# Tuning an antibody Fv against a TusA family sulfurtransferase

The target is a Streptomyces sulfurtransferase of the TusA family: MCAASPAASSDATAPDDSVRAVVDAGGEPWSRILVLLERRRCELPLGSVLELHSANPQVRSSVREWCRLTGSTLLAEEETGDVSAYRIKLPPPPVHGTPTPFPVPKPESP

The starting binder is an antibody Fv: VH: EVQLVESGGGLVQPGGSLRLSCAASGFTLSEYWMVWVRQAPGKGLEWVAFILLSANSKYYADTMKGRFTISRDNSKNTLYLQMNSLRAEDTAVYYCTRYEVFGQYLSVWGQGTLVTVSS VL: DIQMTQSPSSLSASVGDRVTITCSASSSVKDVYWYQQKPGKSPKPWIYRTSNLLSGVPSRFSGSGSGTDFTLTISSLQPEDFATYYCQHQYGNIFTFGQGTKVEIK

Structure prediction before any mutation:
């Protein structure tokens, strides 16, 4: 999605604790939230923390799927009043030589 | 260092008005939900107002509705509480505090500013 | 609105005592939060979501409960624990505090 901008001055700094971006989406439908999220993802260094605040209860599964598809980690999810908040860590820069495995589900643990 | 510093308290007559300020440092105020809590002398904590990120998402305790207005000025990194039609029972130390959405608790508190409403 | 009632309103205790403070809600609540306040100071967050200690809170503190009845327990009271403790609940965008429990030196 954002890989098409090699002229962007992407200093490969992946600050873990200093960059936080908040997207306040109000009651917008997922189609609008997706545009907002993708714009912010393209603007932020990899490994940044993005927070989404949404008053639309029907987007929860879409947020989870977006995280899975982008390789982002949903760190936390909270509901306060009518607002759900999602804290999302964007993936770090790729470590060279490391594949991105999807975990294989295992049946029961002890 | 994360800090909140309240100011603007003082002596005011019943029916009067006062605006409290809460200056934030060490963090960006526009990224956090913020709360005002008050404490009358010798009494417990009482919630006053709550502001979300959208400036139109503001909530008040019933006894403050129509009299108090929470707001913020992001260019000054400052939270405000406008208090109108003040009554003797509004006499209290007023705290601003930062709400942690993830954990749902009041994390950072200022030192408070005293408002005294008396004739 | 849900009301939060703390018991006792105050107590006197000696260093080393086990102290239990209760917080009762007028109807069932999901979680309760605790704050510590020393005289002349601002409140500090102490326990969130009923049982989770905030950073820096000594392990002698614990929180428990569900439904309408919640407790804060200090297993062995220390001199720095003498303070007023407030329970708090949030429903939607509304915050409600208990009236506080003052823990004093005997």
């Amino acid at each position: 999605m954002c890989a098409a901008s090699p002229a962007a001055s992407s200093d490969a700094t992946a600050p873990d604790d200093s960059v936080r971006a908040v997207v306040d989406a109000g009651g917008e439908p997922w189609s609008r939230i997706l545009v907002l999220l993708e714009r912010r993802r393209c603007e932020l260094p990899l490994g940044s923390v993005l927070e989404l605040h949404s008053a639309n209860p029907q987007v929860r599964s879409s947020v989870r799927e977006w995280c899975r598809l982008t390789g982002s980690t949903l760190l936390a999810e909270e509901e306060t009043g009518d607002v759900s908040a999602y804290r999302i860590k964007l993936p770090p820069p790729p470590v060279h030589g490391t594949p991105t495995p999807f975990p294989v589900p295992k049946p029961e643990s002890p | 260092e994360v800090q909140l510093v309240e100011s603007g308290g003082g002596l005011v007559q019943p029916g009067g008005s006062l605006r409290l300020s809460c200056a934030a440092s060490g963090f960006t105020l526009s990224e956090y939900w913020m709360v005002w809590v008050r404490q009358a002398p010798g009494k417990g904590l009482e919630w006053v107002a709550f502001i979300l990120l959208s400036a139109n998402s503001k909530y008040y305790a019933d006894t403050m509705k129509g009299r108090f207005t929470i707001s913020r000025d992001n260019s000054k990194n400052t939270l405000y509480l406008q208090m109108n039609s003040l009554r003797a029972e509004d006499t209290a130390v007023y705290y601003c505090t930062r709400y942690e959405v993830f954990g749902q608790y009041l994390s950072v508190w200022g030192q408070g500013t005293l408002v005294t409403v008396s004739s | 609105d849900i009301q939060m009632t703390q018991s006792p309103s105050s107590l006197s205790a000696s260093v080393g005592d086990r102290v239990t403070i209760t917080c009762s809600a007028s109807s069932s609540v999901k979680d309760v939060y605790w704050y510590q306040q020393k005289p002349g100071k601002s409140p500090k967050p102490w326990i969130y979501r009923t049982s989770n200690l905030l950073s820096g809170v000594p392990s002698r503190f614990s929180g428990s409960g569900s439904g309408t009845d919640f407790t804060l327990t200090i297993s062995s009271l220390q001199p720095e624990d003498f303070a007023t403790y407030y329970c708090q609940h949030q429903y939607g965008n509304i915050f409600t505090f208990g009236q506080g429990t003052k823990v004093e030196i005997k």

Binder residues carry the prefix H: or L: for the heavy or light chain, and target residues have no prefix. Numbering is sequential along each chain. All structures and binding outcomes here are computed, and none is measured.

The site lies mostly on the target's strands, where small side chains such as Val22, Thr80, Val83 and Ala85 mix with charged ones such as Asp24, Glu51, Glu78 and Arg87. The starting Fv meets it mainly through its three heavy-chain CDR loops. Each trial alters the parent sequence, meaning the best design so far, and is compared with it.

## Trial 1: H:Phe102→Tyr

H:Phe102, in CDR-H3, rests against Glu51, Ala76, Glu77, Glu78, Ala85, Tyr86 and Arg87. Introduce H:Phe102→Tyr and what you get is a steep decline in predicted binding.

The variant cannot be placed reliably on the target, so its contacts are unknown. Tyrosine adds only a hydroxyl, which suggests that this spot lacks either room or a hydrogen-bond partner for it. Phenylalanine stays.

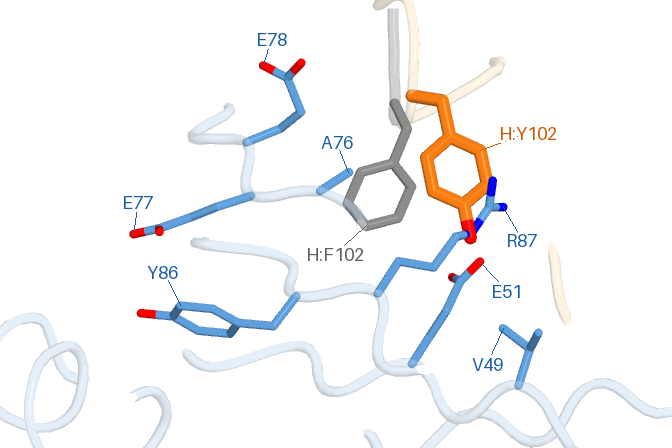
H:Phe102→Tyr is overlaid on the parent's pose, with the old side chain gray, the new one orange, and target residues including Glu51, Ala76 and Arg87 blue. Here and below, any dashes link polar atoms that lie close in one sampled model; the text follows the consensus of the predictions, so the two can differ.

## Trial 2: H:Ser54→Met

H:Ser54, in CDR-H2, hydrogen-bonds to Asp24 through its backbone. Following H:Ser54→Met, the modelled complex shows essentially unchanged binding.

Methionine keeps that bond and adds packing against Asp24, Gly26 and Ala55. Extra contact need not help: the cost of ordering a flexible side chain may cancel the benefit. The parent sequence keeps serine.

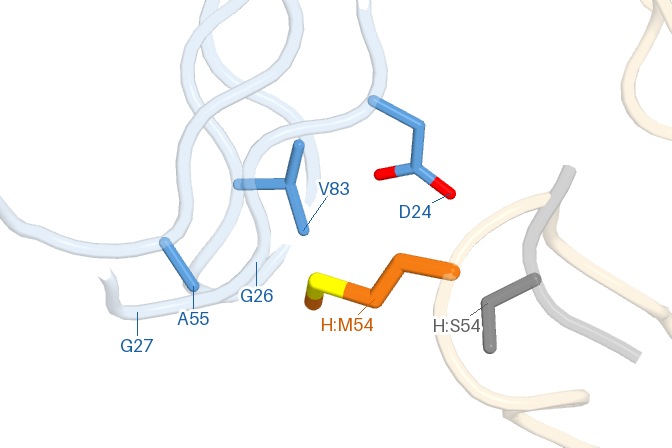
H:Ser54→Met is shown beside Asp24, Gly26 and Ala55.

## Trial 3: H:Phe102→His

Histidine puts a smaller, polar ring where H:Phe102 lies across Ala76, Ala85 and their neighbors. Assessed against the parent sequence, this variant's predicted binding is judged far worse.

No dependable bound structure emerges. Although charged residues ring this patch, its alanines and the carbon stems of its longer side chains probably offer a nonpolar surface that histidine suits poorly. The change is dropped.

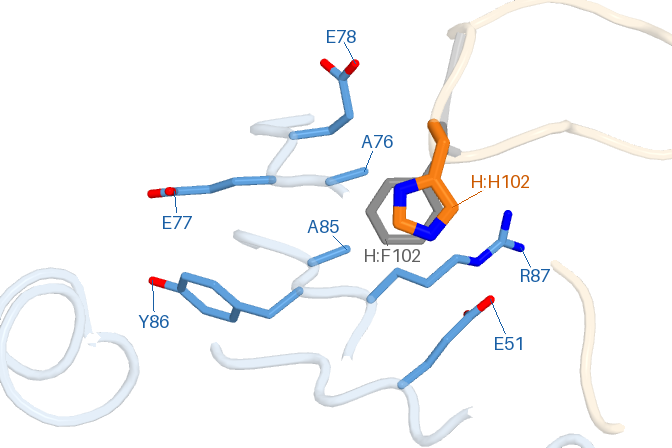
H:Phe102→His is laid onto the parent's pose among Ala76, Ala85 and Tyr86.

## Trial 4: H:Phe102→Trp

Tryptophan brings a larger, fused ring system to the patch that H:Phe102 covers between Glu51, Glu78 and Arg87. The binder with this change is expected to bind far less avidly than the parent sequence.

Its placement on the target is uncertain. Aromatic character is evidently not enough, and the extra bulk may not fit. The parent sequence stands.

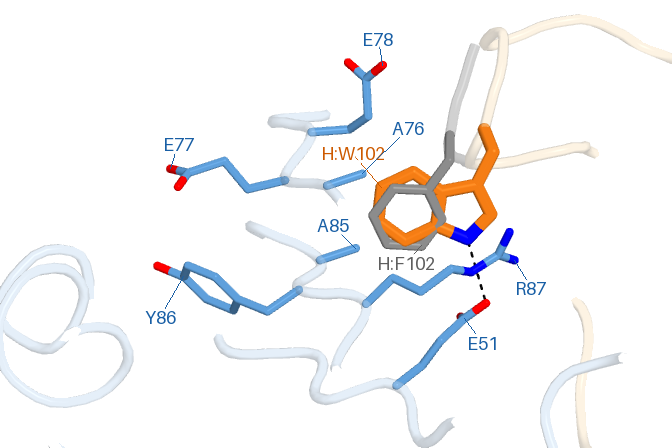
H:Phe102→Trp appears with Glu51, Glu78 and Arg87.

## Trial 5: H:Tyr99→Ala

H:Tyr99, in CDR-H3, leans on Thr80 and hydrogen-bonds to it. The prediction flags H:Tyr99→Ala for a possible large loss of affinity.

The variant finds no convincing binding position. A methyl group can replace neither the ring nor the hydroxyl, and the gap it leaves may also unsettle CDR-H3. Tyrosine is retained.

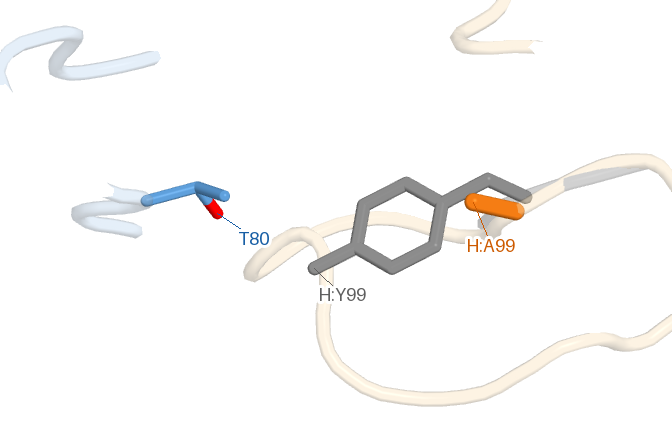
H:Tyr99→Ala is superimposed on the parent's pose next to Thr80.

## Trial 6: H:Asn56→Ser + L:Tyr48→Ile

Neither H:Asn56 in CDR-H2 nor L:Tyr48 in the framework touches the target consistently. It seems from the prediction that serine and isoleucine at these positions are together favorable to binding.

The new residues make no steady contact either, so contacts do not explain the gain. An indirect effect is conceivable, since L:Ile48 adjoins L:Arg49, which pairs with Glu78. Neither change can be credited alone, and both enter the parent sequence.

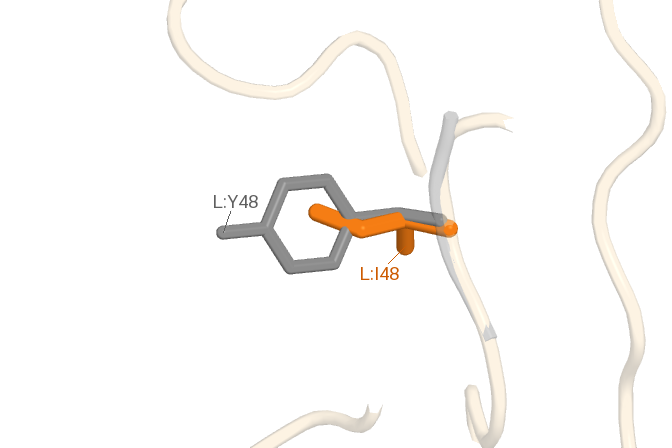
L:Tyr48→Ile is shown with no target residue near enough to draw.

## Trial 7: L:Asn93→Tyr

L:Asn93, in CDR-L3, only grazes Thr80 and Gly81. Introduce L:Asn93→Tyr and you get an improvement in predicted binding.

Tyrosine packs against both residues, hydrogen-bonds to the backbones of Thr80 and Asp82, and also bonds to the Asp82 side chain. Its longer reach probably closes a gap, supplying both a flat surface and a polar tip to a target loop with available hydrogen-bond partners. The change is carried forward.

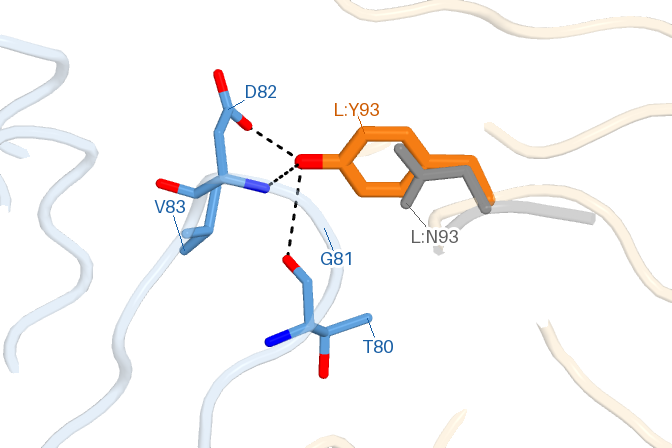
L:Asn93→Tyr is shown with Thr80, Gly81, Asp82 and Val83.

## Trial 8: H:Leu53→Pro

H:Leu53, in CDR-H2, sits against Asp24 and His53 of the target. Following H:Leu53→Pro, the modelled complex shows severely impaired binding.

There is no trustworthy pose to inspect. Proline has less reach than leucine and restricts the backbone, so it may both lose the fit against the target and distort the loop. Leucine stays.

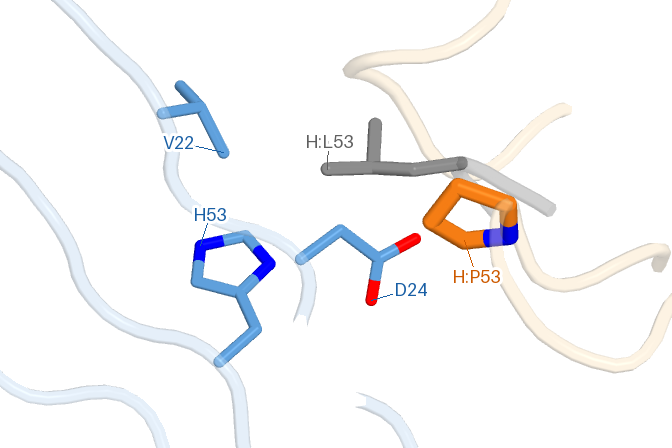
H:Leu53→Pro faces the target's Val22, Asp24 and His53.

## Trial 9: H:Glu31→Asn

H:Glu31, in CDR-H1, forms a salt bridge with Arg20 and touches Val22. When the asparagine variant is weighed against the parent sequence, its computed binding is judged better.

Asparagine keeps the Val22 contact and gives up the salt bridge, while H:Gln104 in CDR-H3 gains a hydrogen bond to Glu78. The bridge may have been worth little, and shedding a negative charge could ease the approach to this largely acidic site. A small shift in seating might account for the new bond. H:Asn31 joins the parent sequence.

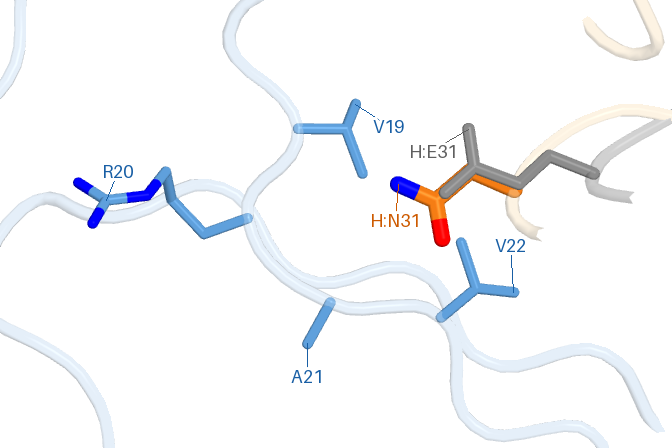
H:Glu31→Asn appears alongside Arg20 and Val22.

## Trial 10: H:Leu53→Tyr + L:Arg49→Ile

H:Leu53 now contacts the target's Val22, Asp24 and His53, while L:Arg49 in CDR-L2 makes a salt bridge with Glu78. With both changes, the binder is predicted to bind much less avidly than the parent sequence.

No reliable complex is obtained. Isoleucine cannot make the salt bridge, and tyrosine may crowd the space that leucine fills. Either or both could be responsible, and the pair is discarded.

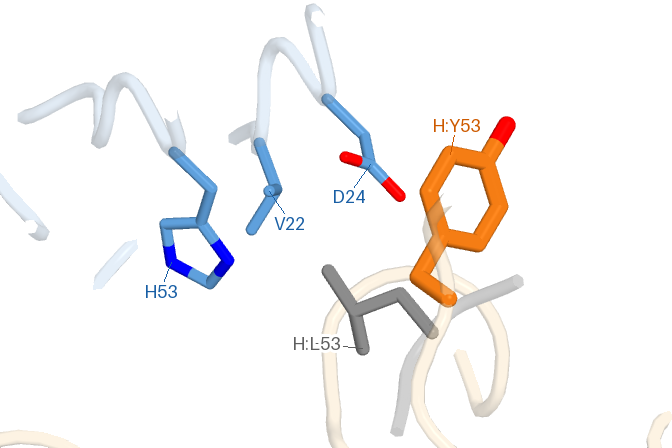
H:Leu53→Tyr is drawn with the target's Val22, Asp24 and His53.

## Trial 11: H:Phe102→Arg

Arginine places a positive charge where H:Phe102 touches Glu51, Glu77 and Glu78, as well as Arg87. The calculation flags this change for a possible major drop in affinity.

The binding position becomes uncertain. Nearby acids do not guarantee a useful salt bridge: a long, charged chain probably cannot reproduce the ring's packing, and Arg87 may repel it. The parent sequence is unchanged.

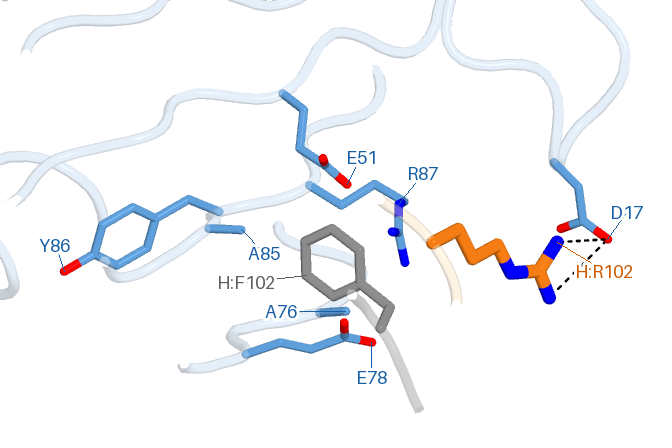
H:Phe102→Arg is shown among Glu51, Glu78 and Arg87.

## Trial 12: L:Tyr93→Trp

L:Tyr93 lies against Thr80 and Gly81 and hydrogen-bonds to Thr80 and Asp82. It seems that tryptophan, placed here in the parent sequence, is unfavorable to predicted binding.

Tryptophan still covers Thr80 and Gly81 and now reaches Val83, but the hydrogen bonds disappear. This suggests that tyrosine's polar contacts are worth more here than additional ring surface. Tyrosine is kept.

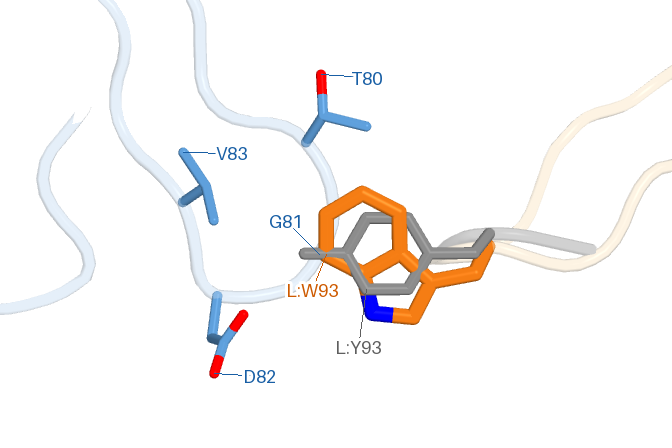
L:Tyr93→Trp sits beside the target stretch from Thr80 to Val83.

## Trial 13: H:Phe102→Leu

Leucine offers a branched, nonpolar side chain where H:Phe102 meets Ala76, Ala85 and the surrounding strand residues. Make this change and the result is a sharp decline in predicted binding.

The variant has no well-defined place on the target. Hydrophobicity alone appears insufficient, perhaps because leucine lacks the length and flat face of a phenyl ring. The change is set aside.

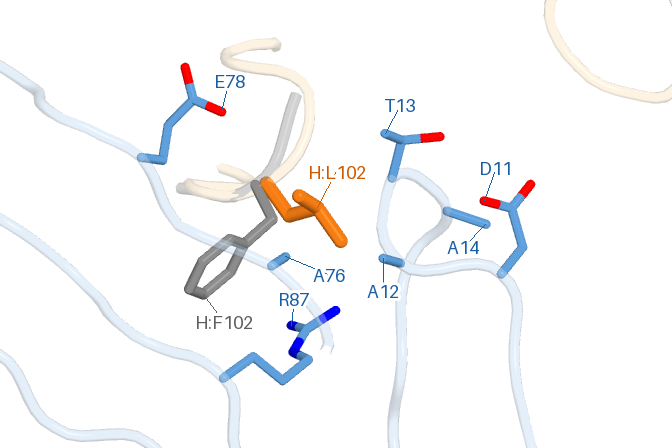
H:Phe102→Leu is overlaid on the parent's pose near Ala76, Glu78 and Arg87.

## Trial 14: H:Trp33→Ser + H:Tyr105→Pro

H:Trp33, in CDR-H1, hydrogen-bonds to the target's His53 and packs against it, Thr80 and Val83. H:Tyr105, in CDR-H3, has no lasting target contact. Following the two changes, the modelled complex shows greatly impaired binding.

Its geometry is too uncertain to read contacts from. Serine would leave most of tryptophan's space empty, but proline could also bend CDR-H3, so the loss cannot be assigned to one change. Neither is adopted.

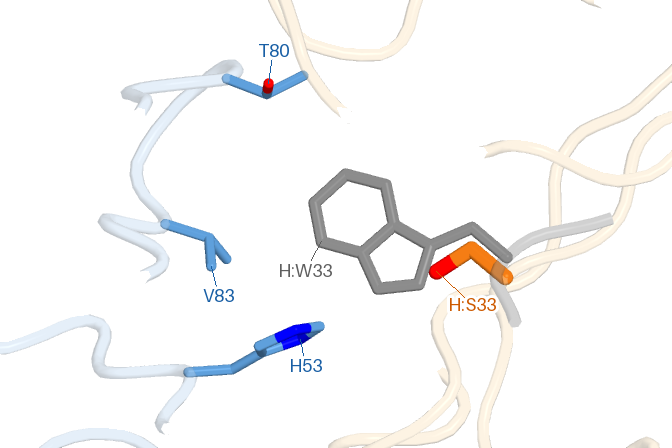
H:Trp33→Ser is laid onto the parent's pose by the target's His53, Thr80 and Val83.

## Trial 15: H:Arg98→His + L:Tyr93→Arg

In the parent sequence, H:Arg98 of CDR-H3 forms a salt bridge with Asp17, and L:Tyr93 engages Thr80, Gly81 and Asp82. Compared with that design, the double variant's predicted binding is judged far worse.

No credible docked arrangement results. Mostly neutral histidine is unlikely to sustain the salt bridge, and arginine may not match tyrosine's packing and hydrogen-bond geometry. Their effects cannot be separated, and both changes are dropped.

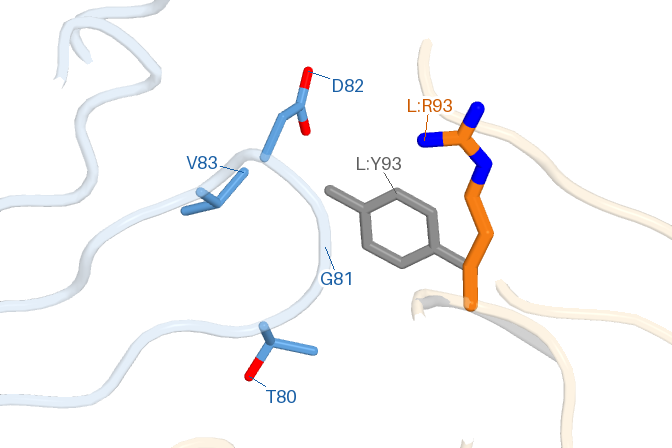
L:Tyr93→Arg is superimposed on the parent's pose beside Thr80, Gly81 and Asp82.

## Trial 16: H:Phe102→Tyr

This change now meets a parent sequence altered at other positions, though H:Phe102 touches the same patch around Ala76 and Ala85. The binder with tyrosine is expected to bind far less avidly than the parent sequence.

As in the first trial, it cannot be positioned with confidence. Intolerance of the hydroxyl in both backgrounds points to a local cause. Phenylalanine remains.

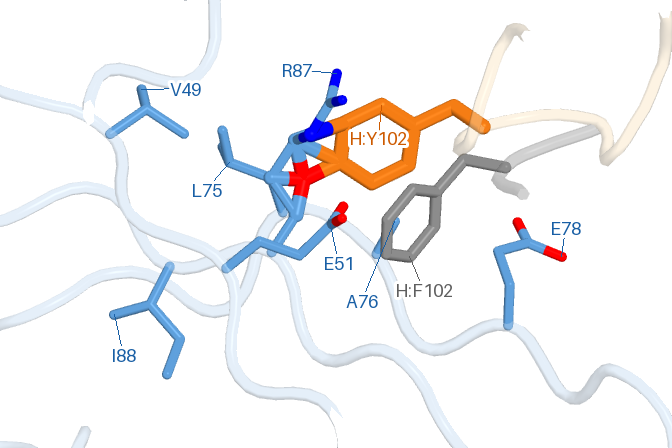
H:Phe102→Tyr appears with Val49, Glu51, Ala76 and Arg87.

## Trial 17: H:Phe102→Glu

Glutamate brings a negative charge to where H:Phe102 contacts Arg87, along with Glu51, Glu77 and Glu78. The prediction flags a possible large affinity loss.

The bound arrangement is unresolved. Losing the ring probably costs packing, and repulsion from the target's glutamates may add to the penalty. The parent sequence is retained.

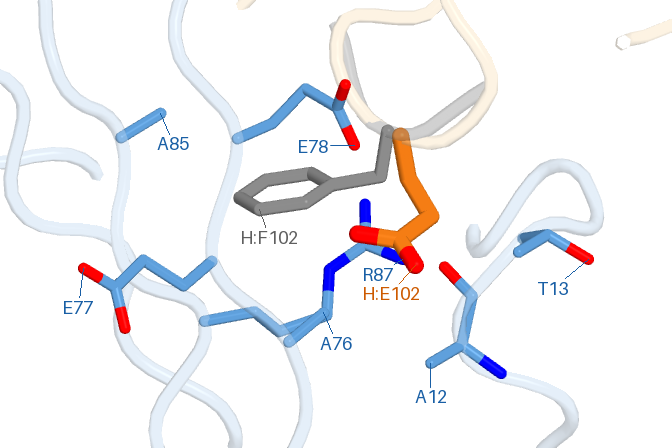
H:Phe102→Glu is overlaid on the parent's pose near Glu77, Glu78 and Arg87.

## The resulting design

The best design carries H:Glu31→Asn + H:Asn56→Ser + L:Tyr48→Ile + L:Asn93→Tyr. Its predicted binding is far better than that of the starting Fv, and its interface is modelled with confidence.

Its sequence is: VH: EVQLVESGGGLVQPGGSLRLSCAASGFTLSNYWMVWVRQAPGKGLEWVAFILLSASSKYYADTMKGRFTISRDNSKNTLYLQMNSLRAEDTAVYYCTRYEVFGQYLSVWGQGTLVTVSS VL: DIQMTQSPSSLSASVGDRVTITCSASSSVKDVYWYQQKPGKSPKPWIIRTSNLLSGVPSRFSGSGSGTDFTLTISSLQPEDFATYYCQHQYGYIFTFGQGTKVEIK

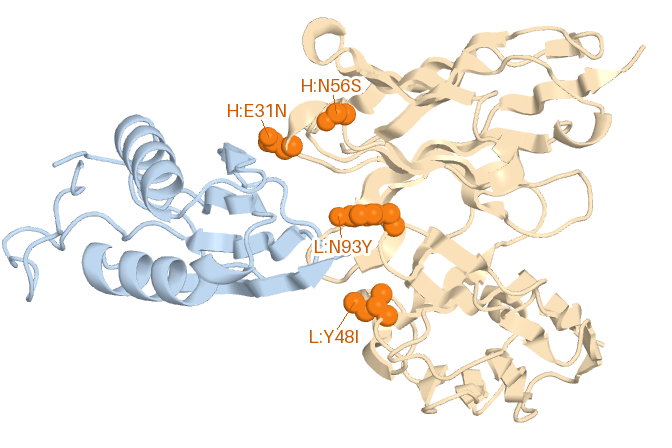
The whole final complex is shown with the target pale blue, the binder pale orange, and side chains that differ from the start as orange spheres.

## What this target wants from a binder

The predictions most clearly favor H:Phe102, a flat, nonpolar ring on the patch around Ala76 and Ala85. Tyrosine, histidine, tryptophan, leucine, arginine and glutamate all fare far worse there, implying a need for both the shape and the chemistry of phenylalanine.

Around Thr80, they favor H:Tyr99 over a small side chain, and L:Tyr93, which combines packing with hydrogen bonds to Thr80 and Asp82. Against Val22, Asp24 and His53, they favor the nonpolar H:Leu53 over proline. Beside Val22, neutral H:Asn31 is preferred to glutamate. H:Ser56 and L:Ile48 are favored as a pair, for reasons the contacts do not reveal.

The modelled interface also uses the broad ring of H:Trp33, the positive charges of H:Arg98 and L:Arg49 opposite Asp17 and Glu78, and hydrogen bonds from H:Tyr32 and H:Gln104. Keeping these is prudent, though no trial isolates their contributions.

The predictions argue against choosing a charge simply because an opposite one lies nearby, trading hydrogen bonds for bulk, or cutting back well-packed aromatic rings. They favor preserving the aromatic core while adjusting the residues around it.